# Reading a nanobody's interface with an archaeal DUF192 protein

The nanobody covered a mixed surface on an archaeal DUF192 domain-containing protein, where helices, strands and loops presented aromatic side chains among histidines and arginines.

Target sequence: MRVLNASRKTVLAESVEECRSFWEQTRGMMFRREVVPLMFTFQKPQTVHLHSWFCPGVMDLVFLDDSWEVVELHSEWAPRRSYRSRQDALILLELPAGTIAHSRTAVGDQVHLVK

Starting nanobody: EVQLVESGGGLVQPGGSLRLSCAASGFTFSDYFMYWVRQAPGKGLEWVATIMPDGSEKYYVDSVKGRFTISRDNAKKSLYLQMNSLRAEDTAVYYCARMVDYGDDDDDDEEFFKYRGQGTLVTVSS

The predicted pose of the binder on its target:
Amino acid sequence: MRVLNASRKTVLAESVEECRSFWEQTRGMMFRREVVPLMFTFQKPQTVHLHSWFCPGVMDLVFLDDSWEVVELHSEWAPRRSYRSRQDALILLELPAGTIAHSRTAVGDQVHLVK
Amino acid sequence: EVQLVESGGGLVQPGGSLRLSCAASGFTFSDYFMYWVRQAPGKGLEWVATIMPDGSEKYYVDSVKGRFTISRDNAKKSLYLQMNSLRAEDTAVYYCARMVDYGDDDDDDEEFFKYRGQGTLVTVSS
């Protein structure tokens, strides 16, 4: 699955792994060999609480609402931290560091998932 | 009222073995990743090993790979650490820990492992 920033006509991820179940979301990026694009889909829009313990490197966070609009961004989030989103989100993308900058992604941009 | 009680520590010679146990109560044990962490004298907490809720995956800090084995028994609400080929640098207080529920703190190592017991001392010495 590809993730596109339709507003900027750029790519956020060429291939994304879905994390839907409780275990997939709890494991997330932990213990992976490298940062890979992950997509978390929650049951409802909510404040998202995260940690980066055991993550393999720095990553970018993109928070989307139920319309796939970017509502919050967090660039270059370091390992061994926690983070609570300031906005409610339905979808979280965990992406390699620099992806937000390279894609020119900004709050309010429209994101598309292409299967 | 999460409660975790470690046992099985002691004095052992280099190359020896010990098995640590942890009894858990006050939460649904089978729902949680469980951890062993340790604290050497005068140092901070060091993560040692992690096991998934169903026991299907296990992860270790590099310094203990091949020597330590984490395991769990969900029916007994128990976590274990088999420690073989012990070295002097393994000397520490060992804690059984549960991950924090995702909370308010965004950069505090103590907050991630705050659910831990009082620990069991392992001393590896000639």
């Amino acid at each position: 699955m590809r993730v596109l920033n339709a507003s900027r006509k750029t790519v956020l991820a060429e291939s994304v792994e879905e994390c839907r179940s409780f275990w997939e979301q709890t494991r997330g990026m932990m213990f992976r060999r490298e940062v890979v694009p992950l997509m978390f889909t929650f049951q409802k829009p909510q404040t998202v609480h995260l940690h980066s313990w055991f993550c393999p490197g720095v990553m970018d966070l993109v928070f989307l609402d139920d319309s796939w609009e970017v509502v919050e961004l967090h660039s270059e989030w370091a390992p061994r931290r926690s983070y609570r989103s300031r906005q409610d989100a339905l979808i979280l993308l965990e992406l390699p560091a620099g992806t937000i900058a390279h894609s020119r992604t900004a709050v309010g941009d429209q994101v598309h998932l292409v299967k | 009222e999460v409660q975790l009680v470690e046992s099985g520590g002691g004095l052992v010679q280099p190359g020896g073995s010990l098995r640590l146990s942890c009894a858990a109560s006050g939460f649904t044990f089978s729902d949680y990743f469980m951890y062993w962490v340790r604290q050497a004298p005068g140092k901070g907490l060091e993560w040692v090993a992690t096991i998934m809720p169903d026991g299907s995956e296990k992860y270790y800090v590099d310094s203990v790979k091949g020597r330590f084995t984490i395991s769990r028994d969900n029916a007994k609400k128990s976590l274990y650490l088999q420690m073989n080929s012990l070295r002097a640098e393994d000397t520490a207080v060992y804690y059984c820990a549960r991950m924090v529920d995702y909370g308010d703190d965004d950069d505090d190592d103590e907050e991630f492992f705050k659910y831990r017991g009082q620990g069991t001392l392992v001393t590896v010495s000639s």

All structures and outcomes here were computed rather than measured, so each verdict on binding is a prediction from a modelled interface. Numbering runs sequentially along each chain and follows no antibody scheme. Each mutant was built from, and compared with, the best design so far, called the reference.

## 1. Phe113Val

The starting nanobody had no reliable placement on the target, so Phe113 in CDR3 had no assignable partner. Valine was predicted to diminish binding. The mutant also lacked a settled position, leaving no contacts to explain the result.

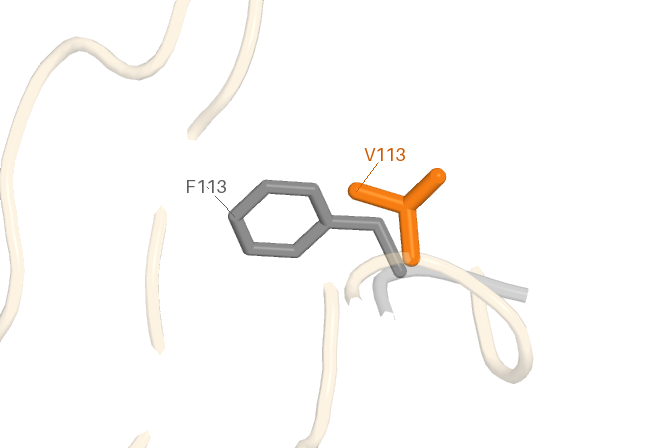
Phe113Val, with the old binder overlaid on the new pose, appears with the old side chain gray and the new one orange, while target residues, blue in other close-ups, are too distant to draw. Each close-up shows one of several predicted models, with close polar atoms joined by dashes; a bond that most other predictions lack is treated as absent in the text.

## 2. Glu57Asp

This change shortened an acidic CDR2 side chain whose contacts were undefined. The predicted effect was neutral. The charge was preserved, the placement stayed uncertain, and the start remained the reference.

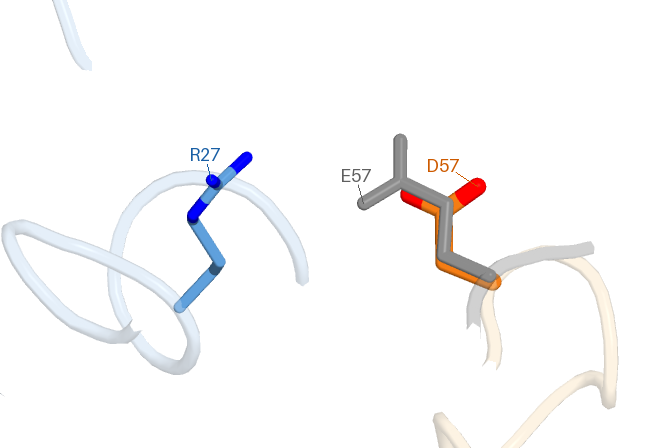
Glu57Asp is shown beside target Arg27.

## 3. Pro53Leu

Leucine replaced a rigid CDR2 proline, likewise without a known partner. The calculation rated the two about equally. Leu53 rested against target Trp23, but this hydrophobic contact brought no clear advantage, and proline stayed.

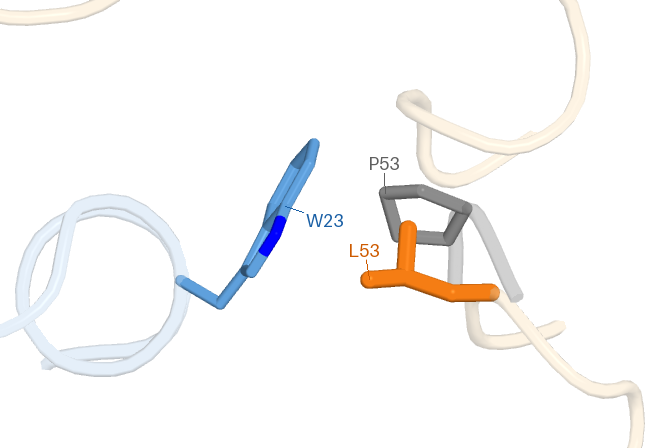
Pro53Leu is shown with target Trp23.

## 4. Gly103Glu

Gly103 in CDR3, with no defined contacts, received an acidic side chain. Predicted binding was essentially unchanged. The complex remained unresolved, so this revealed little about the position, and the change was dropped.

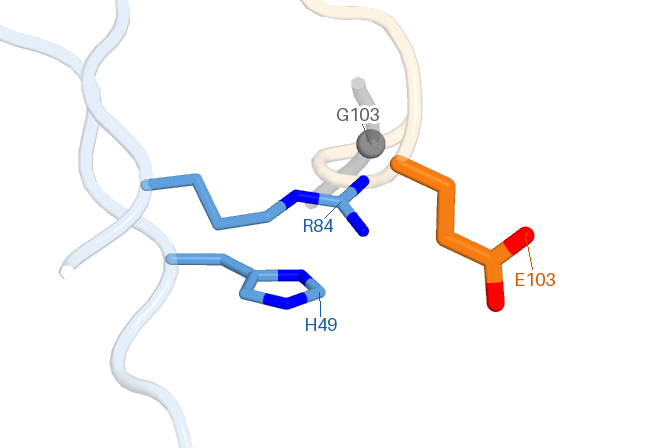
Gly103Glu appears near target His49 and Arg84.

## 5. Tyr59Ser/Asp104Gln

This pair removed a ring from CDR2 and a charge from CDR3, neither with an established partner. It was disfavored by the calculation. No dependable arrangement emerged, and the cost could not be assigned to either change.

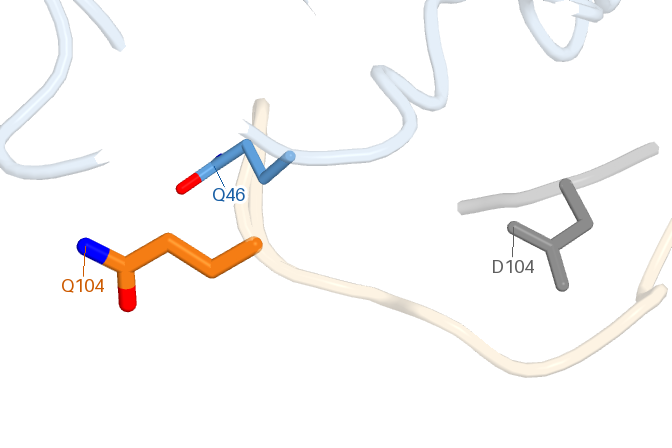
Asp104Gln is shown near target Gln46, with the old binder overlaid on the new pose.

## 6. Met52Ile/Asp106Ala

Met52 in CDR2 and Asp106 in CDR3, both without assignable contacts, became isoleucine and alanine. The pair was predicted to boost binding greatly and became the reference.

The nanobody now had a defined position. Ile52 lay against target Trp23, while the backbone of Ala106 hydrogen-bonded to target Trp53 and Ser82. A branched hydrocarbon suits a tryptophan face, and shedding a charge may have let CDR3 approach without the cost of stripping water from a carboxylate. Neither change was tested alone.

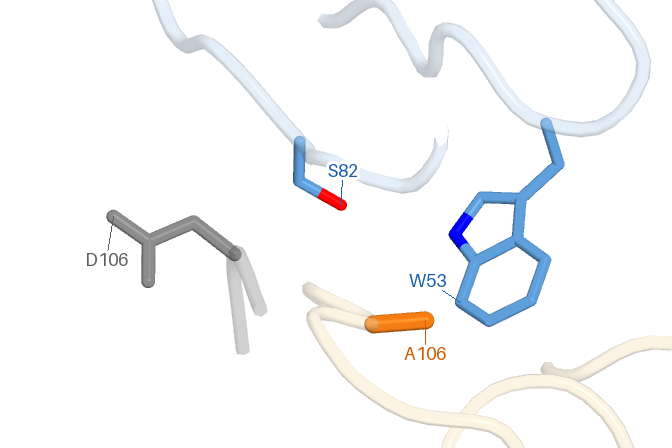
Asp106Ala is shown with target Trp53 and Ser82, the old binder superimposed on the new pose.

## 7. Tyr59Trp

Tyr59, which leaned on target Phe31, was given a larger ring system. The calculation showed no real preference, so tyrosine was kept. Trp59 still met Phe31, although binder Ile52 lost touch with target Trp23. Either aromatic residue apparently served here.

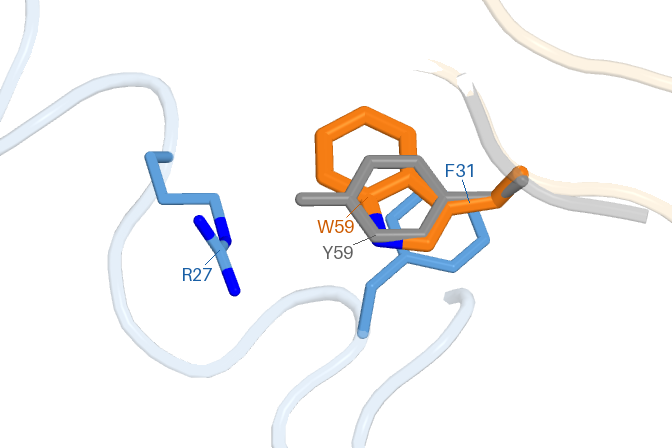
Tyr59Trp appears alongside target Arg27 and Phe31.

## 8. Tyr35Val/Thr50Phe

Tyr35 in CDR1 had contacted target Phe54, and Thr50 in CDR2 target Phe31. Shrinking the first while enlarging the second had a strongly negative predicted effect.

Val35 made no lasting contact, whereas Phe50 reached both phenylalanines. In CDR3, Gly103 lost its backbone hydrogen bond to target His49, and Asp105 left target Ser82. The missing tyrosine, the added bulk or both may have disturbed the fit.

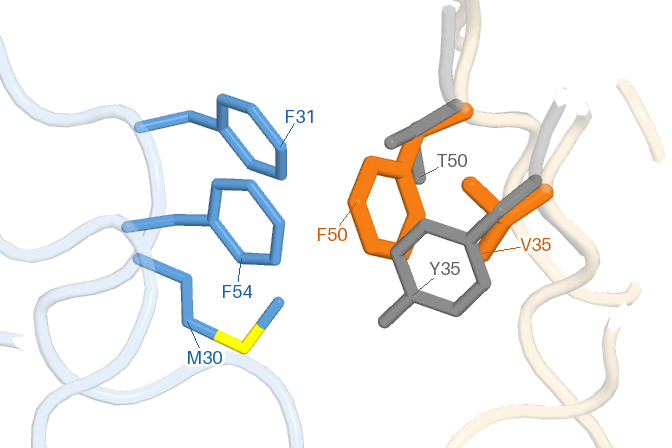
Tyr35Val/Thr50Phe is shown among target Met30, Phe31 and Phe54.

## 9. Tyr102Thr

Tyr102 in CDR3 only grazed target Phe22, Thr26 and His49. Threonine left predicted binding about level and was not adopted. It brushed His49 alone, and binder Asp105 lost contact with target Ser82. The ring probably contributed little in this reference.

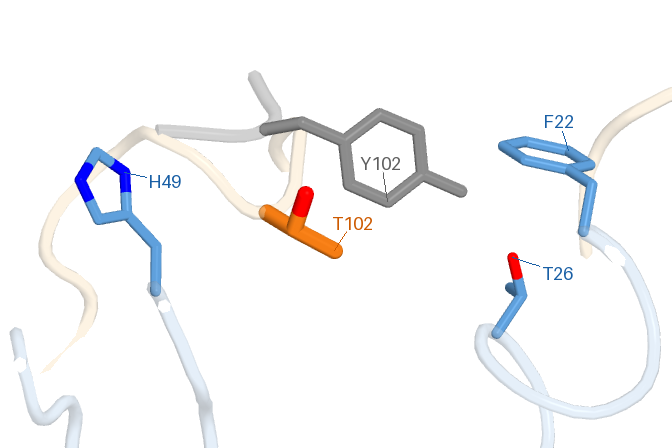
Tyr102Thr is drawn with target Phe22, Thr26 and His49.

## 10. Ile52Ala/Ala106Ser

Ile52 had touched target Trp23, and the Ala106 backbone had bonded to target Trp53 and Ser82. Replacing both was predicted to diminish binding.

Ala52 still reached Trp23, but the Ser106 backbone bonded to target Arg84 instead, and binder Asp105 and Asp107 lost contacts with Ser82. Binder Tyr59 gained a hydrogen bond to target Arg27, while binder Met99 and Tyr102 met target His51. These gains apparently could not offset a shifted loop, a smaller side chain at 52, or both.

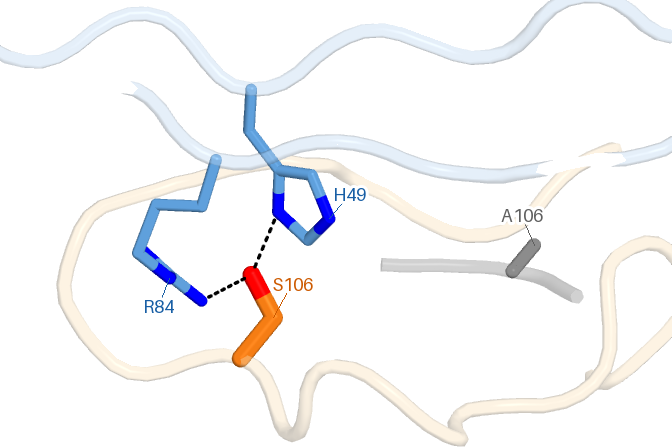
Ala106Ser appears with target His49 and Arg84, the old binder overlaid on the new pose.

## 11. Thr50Arg

The small Thr50, lying against target Phe31, became long and positively charged. The calculation heavily disfavored this mutant, which no longer had a reliable placement. Arginine probably fitted poorly beside the hydrophobic patch, and limited room would also be consistent with the earlier mutant containing Phe50.

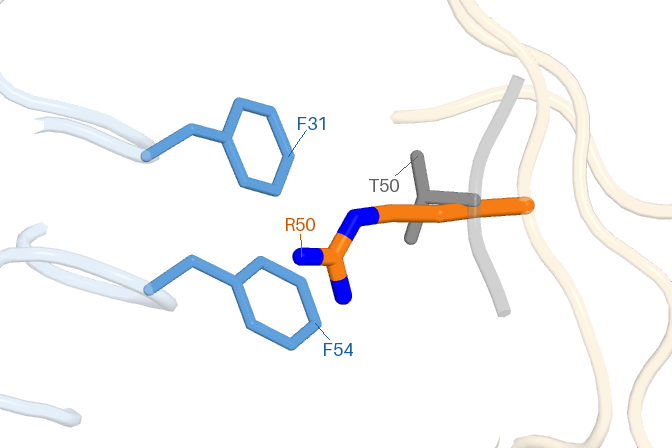
Thr50Arg is shown beside target Phe31 and Phe54.

## 12. Gly103Leu

In the reference, the Gly103 backbone hydrogen-bonded to target His49 and Arg84. The predicted effect of leucine was negative.

Leu103 merely skimmed those residues. Binder Asp109 gained a hydrogen bond to target Trp53, but Ala106 lost its own, and binder Asp105 and Asp107 lost contacts with target Ser82. Glycine probably allowed a close backbone approach, which may not have mattered when glutamate was tried in the unsettled starting design.

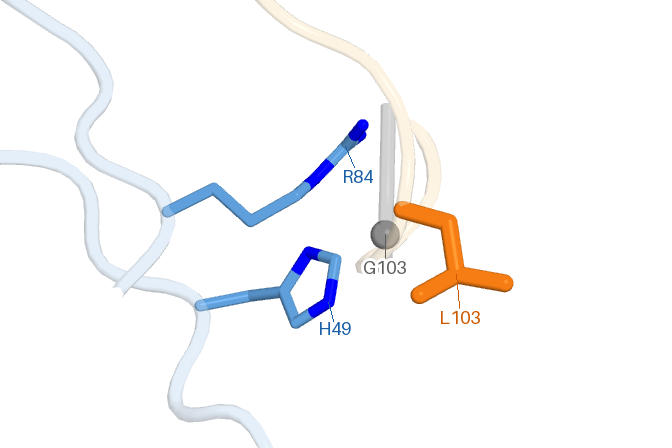
Gly103Leu is drawn with target His49 and Arg84.

## 13. Asp107Glu/Phe113Met

Within CDR3, Asp107 had hydrogen-bonded to the backbone of target Ser82, and Phe113 had rested on target Phe54. Changing both was predicted to diminish binding sharply. The mutant had no trustworthy placement. A longer acid might misalign the bond, and methionine lacks a flat ring, but the two effects were not separated.

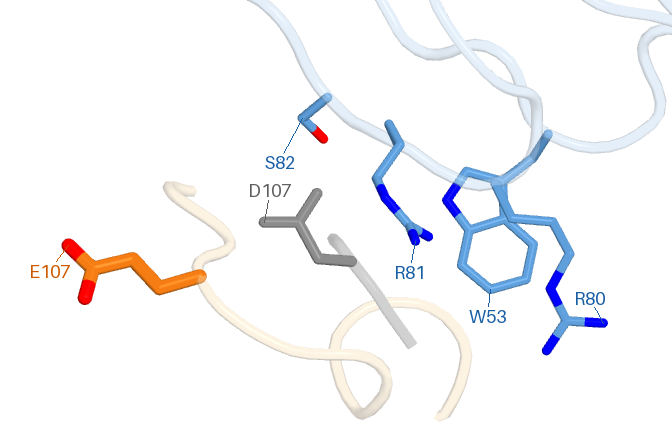
Asp107Glu is shown with target Trp53, Arg80, Arg81 and Ser82, the mutant overlaid on the earlier design's pose.

## 14. Asp108Ser

Asp108 in CDR3 made only glancing contact with target Trp53. Serine was favored by the calculation and carried forward. It touched Trp53 just as lightly, while binder Tyr59 gained a hydrogen bond to target Arg27. Local contacts did not explain the gain, though removing a charge may have eased repulsion within this very acidic loop.

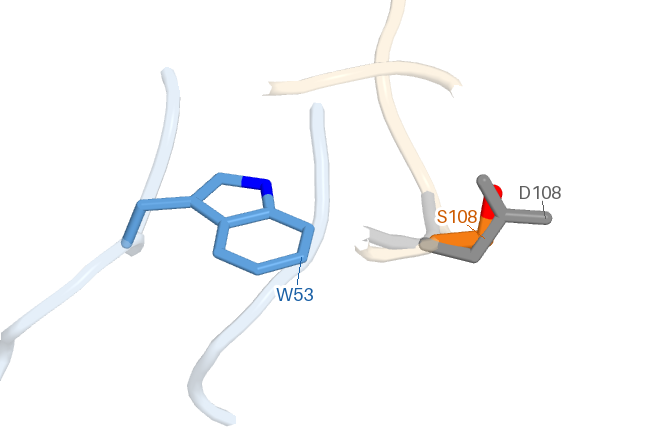
Asp108Ser appears next to target Trp53.

## 15. Tyr59Val

Tyr59 now both bonded to target Arg27 and leaned on target Phe31. Valine had a large negative predicted effect. It retained contact with Phe31 but could not form the hydrogen bond, and binder Asp105 and Phe113 parted from target Ser82 and Phe54, respectively. Since tryptophan had been tolerated, a broad aromatic surface probably mattered more than the hydroxyl.

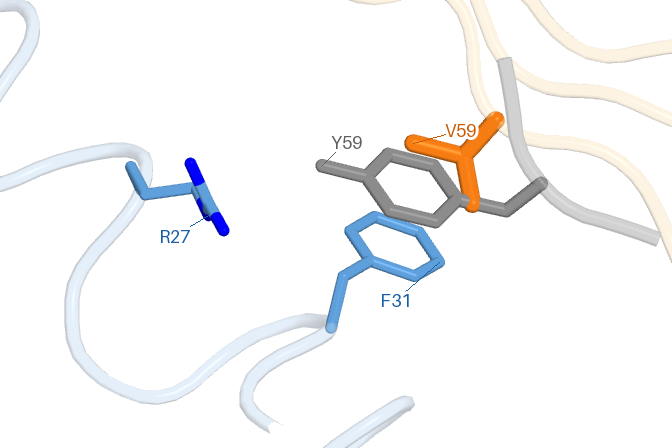
Tyr59Val is shown with target Arg27 and Phe31.

## 16. Asp109Pro

Asp109 in CDR3 lay against target Trp53 and formed a salt bridge with target Arg80. Proline was predicted to boost binding greatly, and this mutant became the reference.

Pro109 stayed against Trp53, binder Met99 gained contact with target His51, and binder Tyr102 settled onto target His49 and His51. The Arg80 salt bridge disappeared, as did the bond from binder Tyr59 to target Arg27. Binder Asp105 also lost its contact with target Ser82 and its salt bridge with target Arg84. Proline may have stiffened the loop in a shape whose packing outweighed those losses.

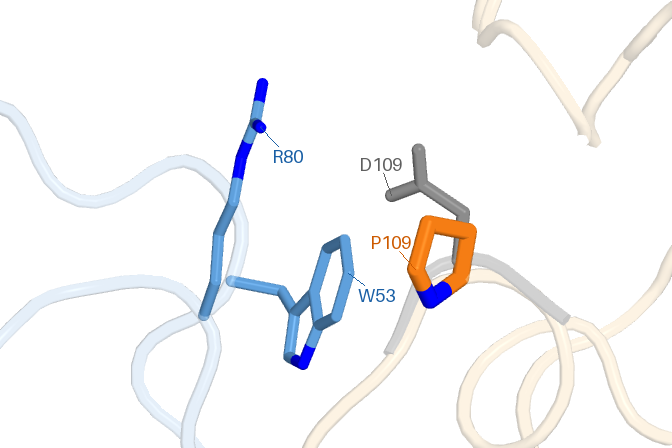
Asp109Pro is drawn beside target Trp53 and Arg80.

## What this target wants from a binder

The best design overall was Met52Ile/Asp106Ala/Asp108Ser/Asp109Pro, which was strongly favored over the start and had a confidently modelled interface.

Final nanobody: EVQLVESGGGLVQPGGSLRLSCAASGFTFSDYFMYWVRQAPGKGLEWVATIIPDGSEKYYVDSVKGRFTISRDNAKKSLYLQMNSLRAEDTAVYYCARMVDYGDDADSPEEFFKYRGQGTLVTVSS

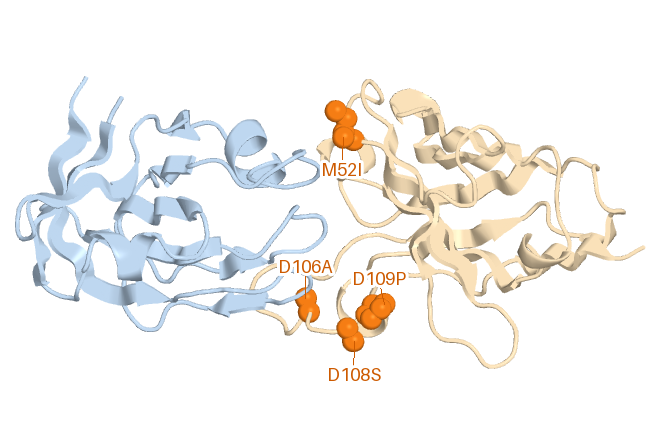
The whole complex shows the target in pale blue and the nanobody in pale orange, with side chains that differ from the start as orange spheres.

The predictions favored aromatic cover for target Phe31 and Phe54, supplied by binder Phe33, Tyr35, framework Trp47, Tyr59, Phe112 and Phe113, together with a small Thr50. On the target's helical surface, Trp23 met binder Pro53, and Arg27 formed a salt bridge with binder Glu57. Binder positions 33, 47, 99 and 112 were never varied, so their importance rested on modelled contacts alone.

In CDR3, the calculation preferred a less acidic loop with small residues where the backbone bonded: Gly103 to target Arg84, and Ala106 to target Trp53 and Ser82. Ala106 was favored jointly with Ile52, whose own contact did not persist in the final model. Serine was preferred at 108 and proline at 109, while binder Met99 and Tyr102 covered the target's histidines. Binder Asp107 was an acid with a specific role, hydrogen-bonding to Ser82.

The predictions argued against arginine at binder position 50, leucine at 103, and valine in place of the rings at 59 or 113. Paired changes also cast doubt on a ring at 50, a small residue at 35 and a longer acid at 107.